A surface that mixes aromatic rings with charged side chains asks a binder to cover nonpolar patches without stranding the charges between them. That was the problem posed by this site on a DUF4325 domain-containing protein from Paenibacillus, and the binder was a nanobody. All structures and outcomes here were computed rather than measured, so real binding may differ.

Target: MVMIKVIDHVNQCYSNSDGDVIRVLIAEYLGKGQKVSVSFDKIDSVSTSFVNSAFIDLLEVYTFDMIRQLLGFTDSSKSINDLIKKRFSFEVNERNTLLNV

Starting nanobody: QVQLQESGGGLVQAGGSLTLSCAVSGLISSIDAVGWFRQAPGKEREFVAAIRWSDGSTYYTDSVKGRFTISRDNAKNTVFLQMNSLKPEDTAVYYCAAEPLFLGPHTPSPNFWDYWGQGTQVTVSS

This is the structural model for those sequences.
């Protein structure tokens, strides 16, 4: 499994363009069906914009089932984890709501 | 909302077997996965196994693959962890957990999981 350390690729985790850098790296491995871990070592916080462009936008190309089979998160604080989960949960719940009567 | 109650812990000799149970109650329809974590003395809580509620897919940490089996009984809303070929390193408090959105086996952090049981002690003697 390949590790992407966020600190090695971006100076900050605030903008959509910061997240785009990470998403492009992730997509190289997802496109090959390869497992990838994203490490937040030495990262204290991230913005919603970063999470959206880095991880949520993967849903435009890949199913959530494929993402969770191949992508993992490590070395992240509880606040980072809560934001990632909140954003994925919202997107999945929106899909489930549209399918339910 | 969701309540979890573990049972089946105890003392067992190395090489032995033990089955843990987790009774799931409350708003079960909101749950994507049920799983097990364990915490050995002086260590952080670590992922052991999970089963997705919708399709029965199972996931295991590497150290238990081939020895542990997670399963469920849909009629009773109960999840089981069958632990075979137990080793002293398996000694820990085992926690049942439930999660509305399972992020996969490669996100091992327990703070992604919303609901937790009280834990059951498993002790494997040499």
């Amino acid at each position: 499994m390949v590790m992407i350390k966020v600190i090695d690729h971006v100076n900050q985790c605030y903008s959509n363009s910061d997240g785009d850098v990470i998403r492009v790296l992730i997509a190289e491995y997802l496109g090959k069906g390869q497992k990838v871990s994203v490490s937040f070592d030495k990262i204290d916080s991230v913005s919603t914009s970063f999470v959206n462009s880095a991880f949520i936008d993967l849903l435009e190309v890949y199913t959530f089932d494929m993402i969770r089979q191949l992508l993992g998160f490590t070395d992240s604080s509880k606040s980072i984890n809560d934001l990632i989960k909140k954003r994925f949960s919202f997107e999945v719940n929106e899909r489930n709501t549209l399918l339910n009567v | 909302q969701v309540q979890l109650q573990e049972s089946g812990g105890g003392l067992v000799q190395a090489g032995g077997s033990l089955t843990l149970s987790c009774a799931v109650s409350g708003l079960i329809s909101s749950i994507d996965a049920v799983g097990w974590f364990r915490q050995a003395p002086g260590k952080e809580r670590e992922f052991v196994a999970a089963i997705r509620w919708s399709d029965g897919s199972t996931y295991y940490t590497d150290s238990v693959k081939g020895r542990f089996t997670i399963s469920r009984d849909n009629a009773k809303n109960t999840v089981f962890l069958q632990m075979n070929s137990l080793k002293p390193e398996d000694t820990a408090v085992y926690y049942c957990a439930a999660e509305p959105l399972f992020l996969g086996p490669h996100t091992p952090s327990p703070n992604f999981w919303d609901y937790w049981g009280q834990g059951t002690q498993v002790t494997v003697s040499s």

Residues were numbered sequentially along each chain, without an antibody numbering scheme. Most starting contacts came from the nanobody's CDR3 loop, with salt bridges from D32 in CDR1 and R52 in CDR2. Each candidate was made from the current lead and compared with it.

## Candidate 1: L103Q

The CDR3 mutation L103Q was predicted to bind worse. Leucine had rested against target F64, whereas the glutamine variant could not be placed reliably. A polar amide may have been a poor partner for that aromatic surface.

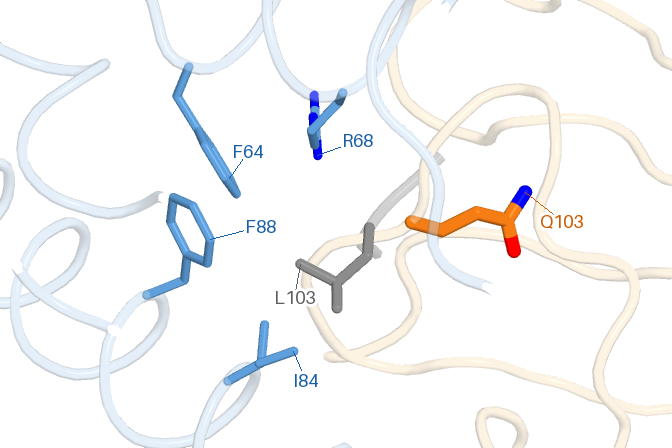
L103Q near target F64, R68, I84 and F88, with the old side chain gray, the new one orange and target residues blue. These views use one predicted model apiece and draw its polar contacts as dashes; the text counts only contacts that most of the models share.

## Candidate 2: F112W

With F112W in CDR3, predicted binding was about the same, and the starting design remained the lead. Tryptophan kept phenylalanine's contacts with target N81 and K85 and also reached F73 and I84. Binder L101 and T107 lost some packing, however, which perhaps offset the gain.

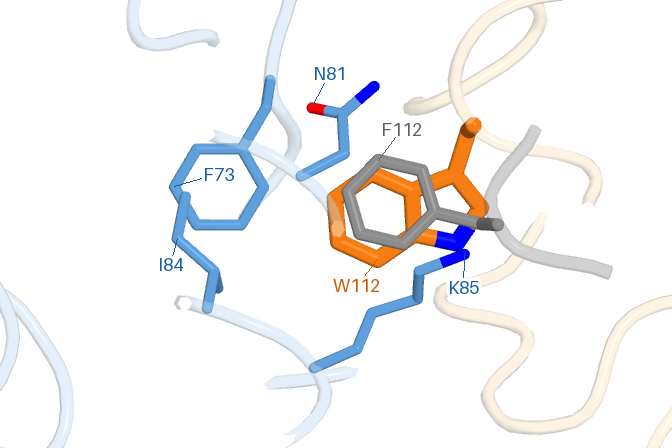
F112W beside target F73, N81, I84 and K85.

## Candidate 3: L101M

L101M, also in CDR3, was predicted to bind better and became the current lead. Methionine retained leucine's contacts with target F64, F88 and S89 and added K85, against which binder E99 and L103 now settled too. The flexible, unbranched side chain probably fitted more easily between the rings and the lysine's hydrocarbon stem.

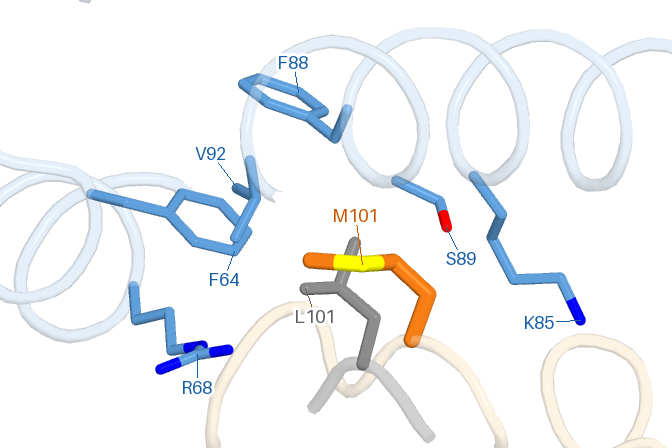
L101M among target F64, K85, F88, S89 and V92.

## Candidate 4: M101E

Predicted binding was worse with M101E. Glutamate still touched target K85 and S89 and formed a hydrogen bond to the K86 backbone, but gave up F64 and F88. The salt bridge from binder D32 to target R68 also disappeared. The new polar bond apparently could not repay those losses.

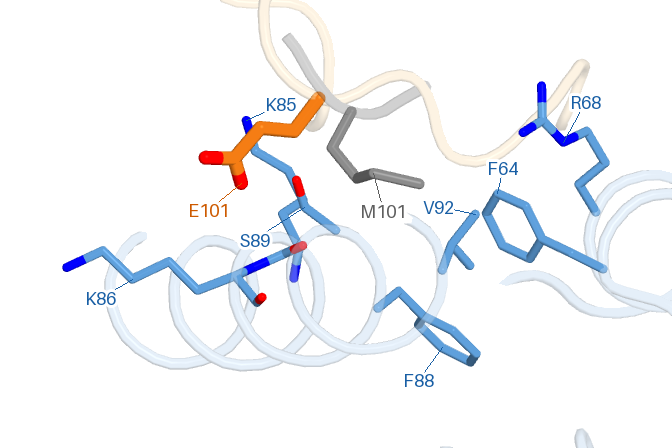
M101E with target F64, K85, K86, F88 and S89.

## Candidate 5: F102W

The CDR3 candidate F102W was predicted to bind better, and the mutation joined L101M in the lead. Both residues made a backbone hydrogen bond to target R68, while binder H106 gained packing against target Q69. The contacts showed no direct role for the larger ring.

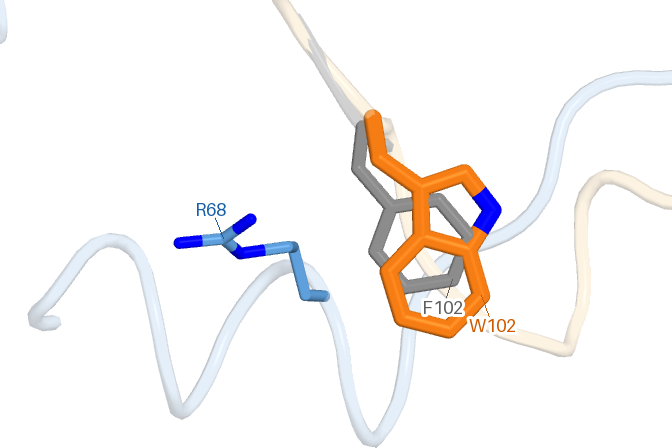
F102W next to target R68.

## Candidate 6: L103T

L103T was predicted to bind far worse. In the current lead, leucine lay against target F73 and K85, but threonine only grazed R68, L71 and K85, and binder H106 lost its packing with target Q69. Threonine was probably too short and polar to fill the space.

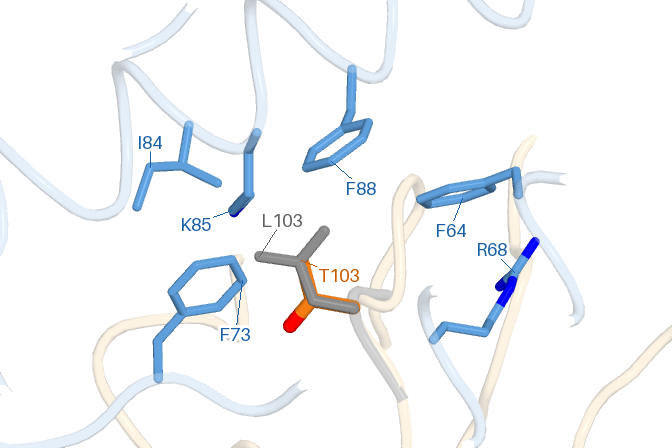
L103T amid target F64, R68, F73, I84 and K85.

## Candidate 7: D114E

D114E, near the end of CDR3, left predicted binding essentially unchanged and was not kept. Aspartate had formed a salt bridge with target K85 while sitting near the negative D82. Glutamate made no lasting contact, so losing an attraction and a repulsion together may have evened out.

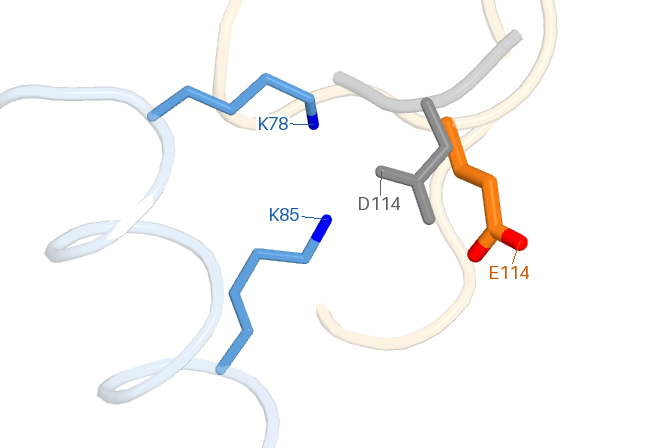
D114E near target K78 and K85.

## Candidate 8: F112Q

With F112Q, the nanobody was predicted to bind far better, making L101M/F102W/F112Q the current lead. Glutamine gave up the ring's packing against target F73, N81 and K85 but preserved the backbone hydrogen bond to K85.

The gains lay elsewhere: binder L103 reached target I84, and binder N111 bonded to the target's S76 backbone and leaned on K78. Since tryptophan's extra packing had brought no benefit, removing the ring plausibly helped by letting other parts of the loop settle.

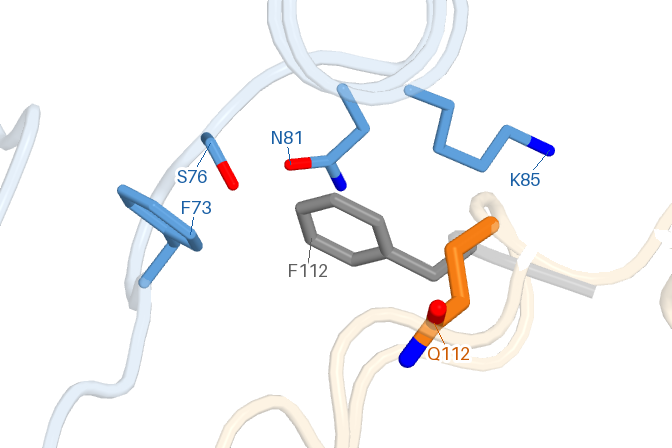
F112Q with target F73, S76, N81 and K85.

## Candidate 9: G104F

G104F in CDR3 was predicted to bind far worse. Glycine had only brushed target R68, yet its replacement left no dependable binding arrangement. Glycine allows tight spacing and unusual backbone angles, and the loop may have needed either.

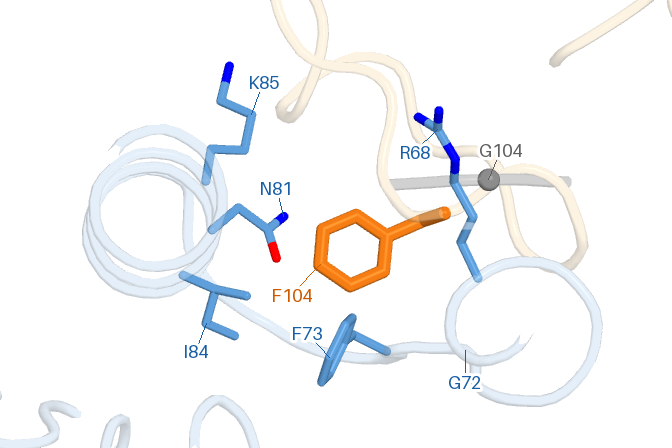
G104F laid onto the earlier design's pose, near target R68, G72, F73 and I84.

## Candidate 10: M101Q

For M101Q, the prediction was worse binding. Methionine in the current lead touched target F64, K85, F88, S89 and V92, and glutamine let go of F88 and V92. As with glutamate, similar length seemed insufficient when the tip was polar.

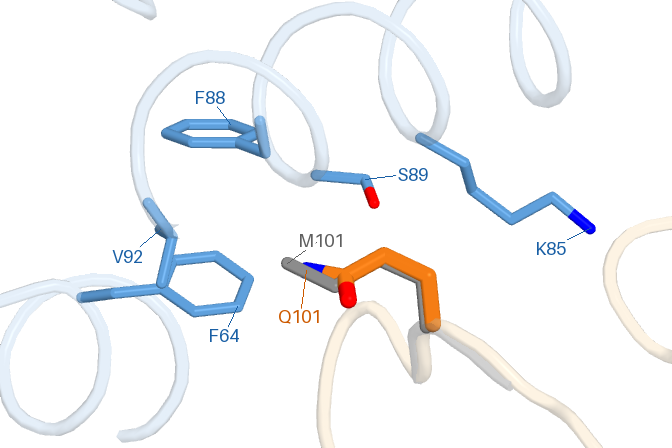
M101Q among target F64, K85, F88, S89 and V92.

## Candidate 11: L103I

The L103I candidate was predicted to bind far worse. Isoleucine kept target F73 but traded N81, I84 and K85 for F64, R68 and F88. Binder G104 gained backbone hydrogen bonds, while binder R52 lost its salt bridge to target D65 and binder W102 its bond to target R68. Branching close to the backbone, a feature shared with threonine, may have seated the loop less favorably.

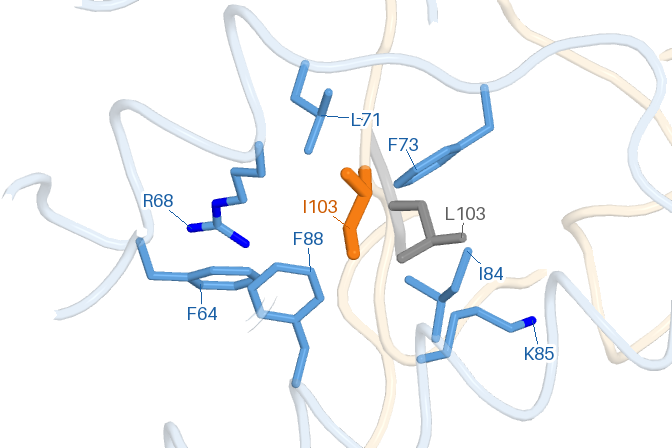
L103I amid target F64, R68, F73, I84, K85 and F88.

## Candidate 12: R52D

Reversing a CDR2 charge with R52D made predicted binding far worse. Arginine had paired with target D65 despite the nearby positive R68, whereas aspartate held on to neither. The nanobody shifted, separating its D32 from target R68 and its M101 from target F64 and F88. The original salt bridge probably helped orient the whole binder.

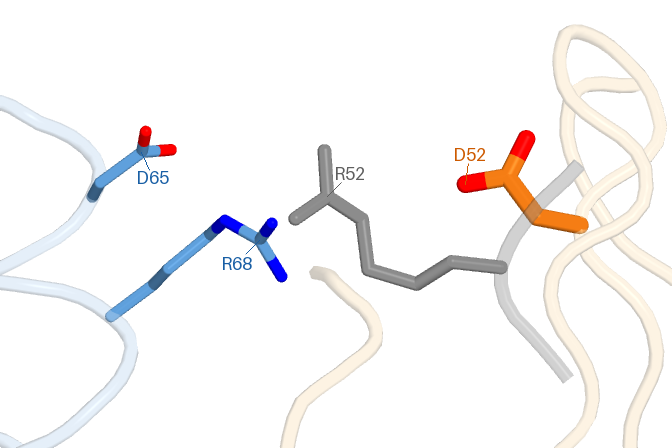
R52D beside target D65 and R68.

## Candidate 13: G104H

G104H was predicted to bind far worse. Glycine's faint contact with target R68 gave way to a complex too uncertain to interpret. Together with the phenylalanine result, this suggested little tolerance for bulk here, whether polar or nonpolar.

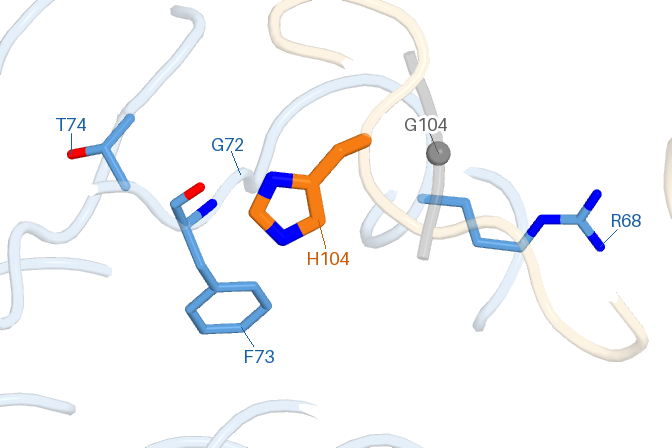
G104H near target R68, G72, F73 and T74.

## Candidate 14: N111Q

Lengthening a CDR3 side chain with N111Q gave far worse predicted binding. Asparagine had hydrogen-bonded to target N81 and the S76 backbone while resting on K78, but glutamine merely skimmed them. The extra methylene likely carried the amide out of bonding position.

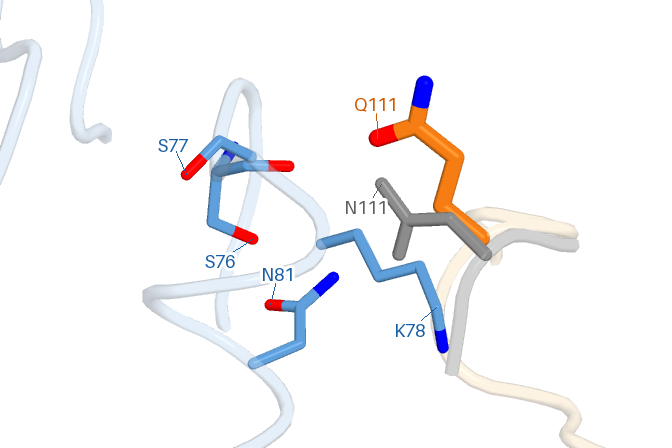
N111Q with target S76, S77, K78 and N81.

## Candidate 15: P108A

P108A in CDR3 was predicted to bind worse. Proline had scarcely reached target F73, alanine made no stable contact, and binder H106 lost its packing with target Q69. Proline's value may have lain in restraining the loop.

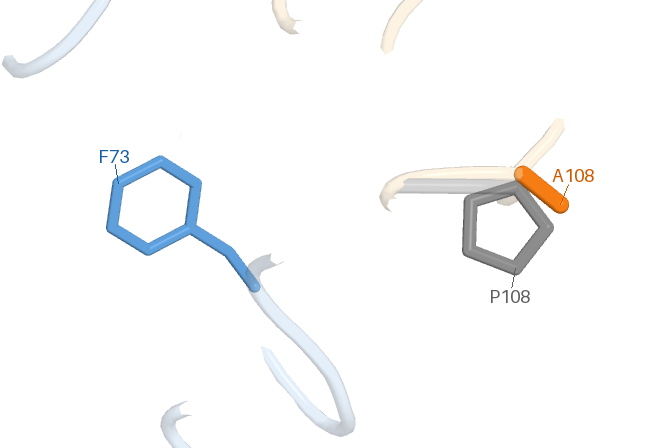
P108A near target F73.

## Candidate 16: T107S

With T107S in CDR3, the nanobody was predicted to bind worse. Serine preserved the hydrogen bond to the backbone of target F73 but lost threonine's packing against that residue. Binder Q112 gained contacts with target N81, which apparently did not make up for the missing methyl group.

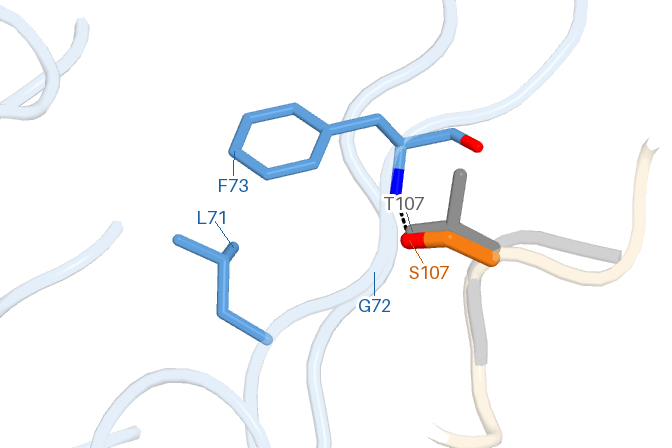
T107S alongside target L71, G72 and F73.

## Candidate 17: S109K

The CDR3 candidate S109K was predicted to bind far worse. Serine had lightly touched target N81, and lysine found no consistent partner. Although binder L103 and G104 gained contacts, binder R52, M101 and W102 lost their links to target D65, F88 and R68, respectively. The long, charged side chain may have disturbed how the loop sat.

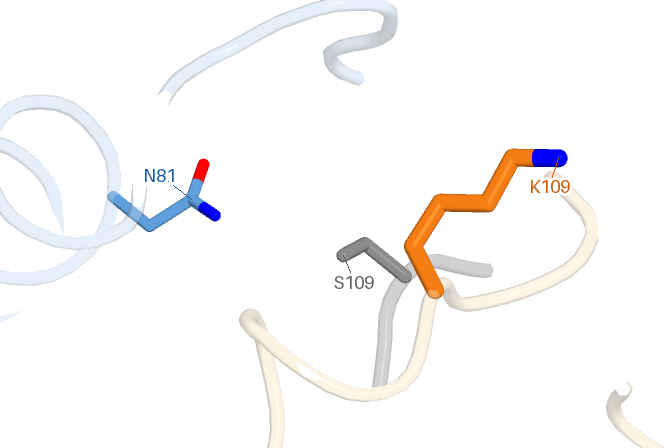
S109K near target N81.

## The final lead

The best design was L101M/F102W/F112Q. It was predicted to bind far better than the starting nanobody, with a confidently modelled interface.

Final nanobody: QVQLQESGGGLVQAGGSLTLSCAVSGLISSIDAVGWFRQAPGKEREFVAAIRWSDGSTYYTDSVKGRFTISRDNAKNTVFLQMNSLKPEDTAVYYCAAEPMWLGPHTPSPNQWDYWGQGTQVTVSS

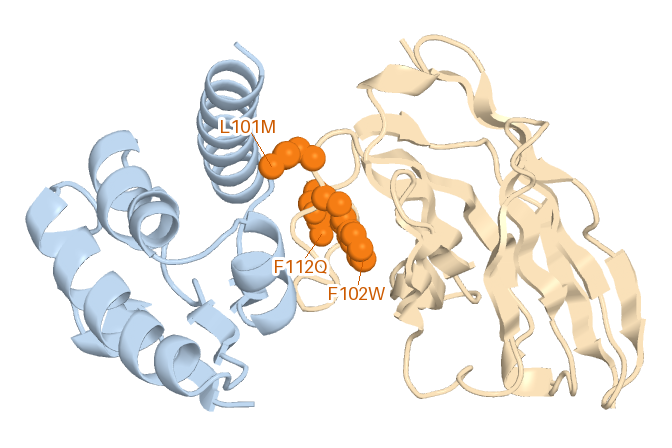
The whole final complex, with the target pale blue, the binder pale orange and the side chains changed by L101M/F102W/F112Q as orange spheres.

## What the predictions favored

At the center of the site, the predictions favored nonpolar side chains of particular shapes: a flexible binder M101 against target F64, F88 and V92, and binder L103 against target F73, I84 and K85. Tryptophan was preferred to phenylalanine at binder position 102, for unclear reasons, and glutamine to either aromatic residue at 112.

Polar contacts surrounded this core. Binder H106, T107 and N111 bonded to the target backbone, with threonine's methyl group and asparagine's short reach both favored. Binder D32 and R52 paired with target R68 and D65, and binder E99 and D114 with target K85, although the D114 bridge appeared dispensable.

The predictions disfavored polar residues at binder positions 101 and 103, branching near the backbone at 103, a negative charge at 52, bulk in place of G104, alanine in place of P108 and lysine in place of S109. Those last positions hardly touched the target, yet were best left as they were, probably because they shaped the loop that did.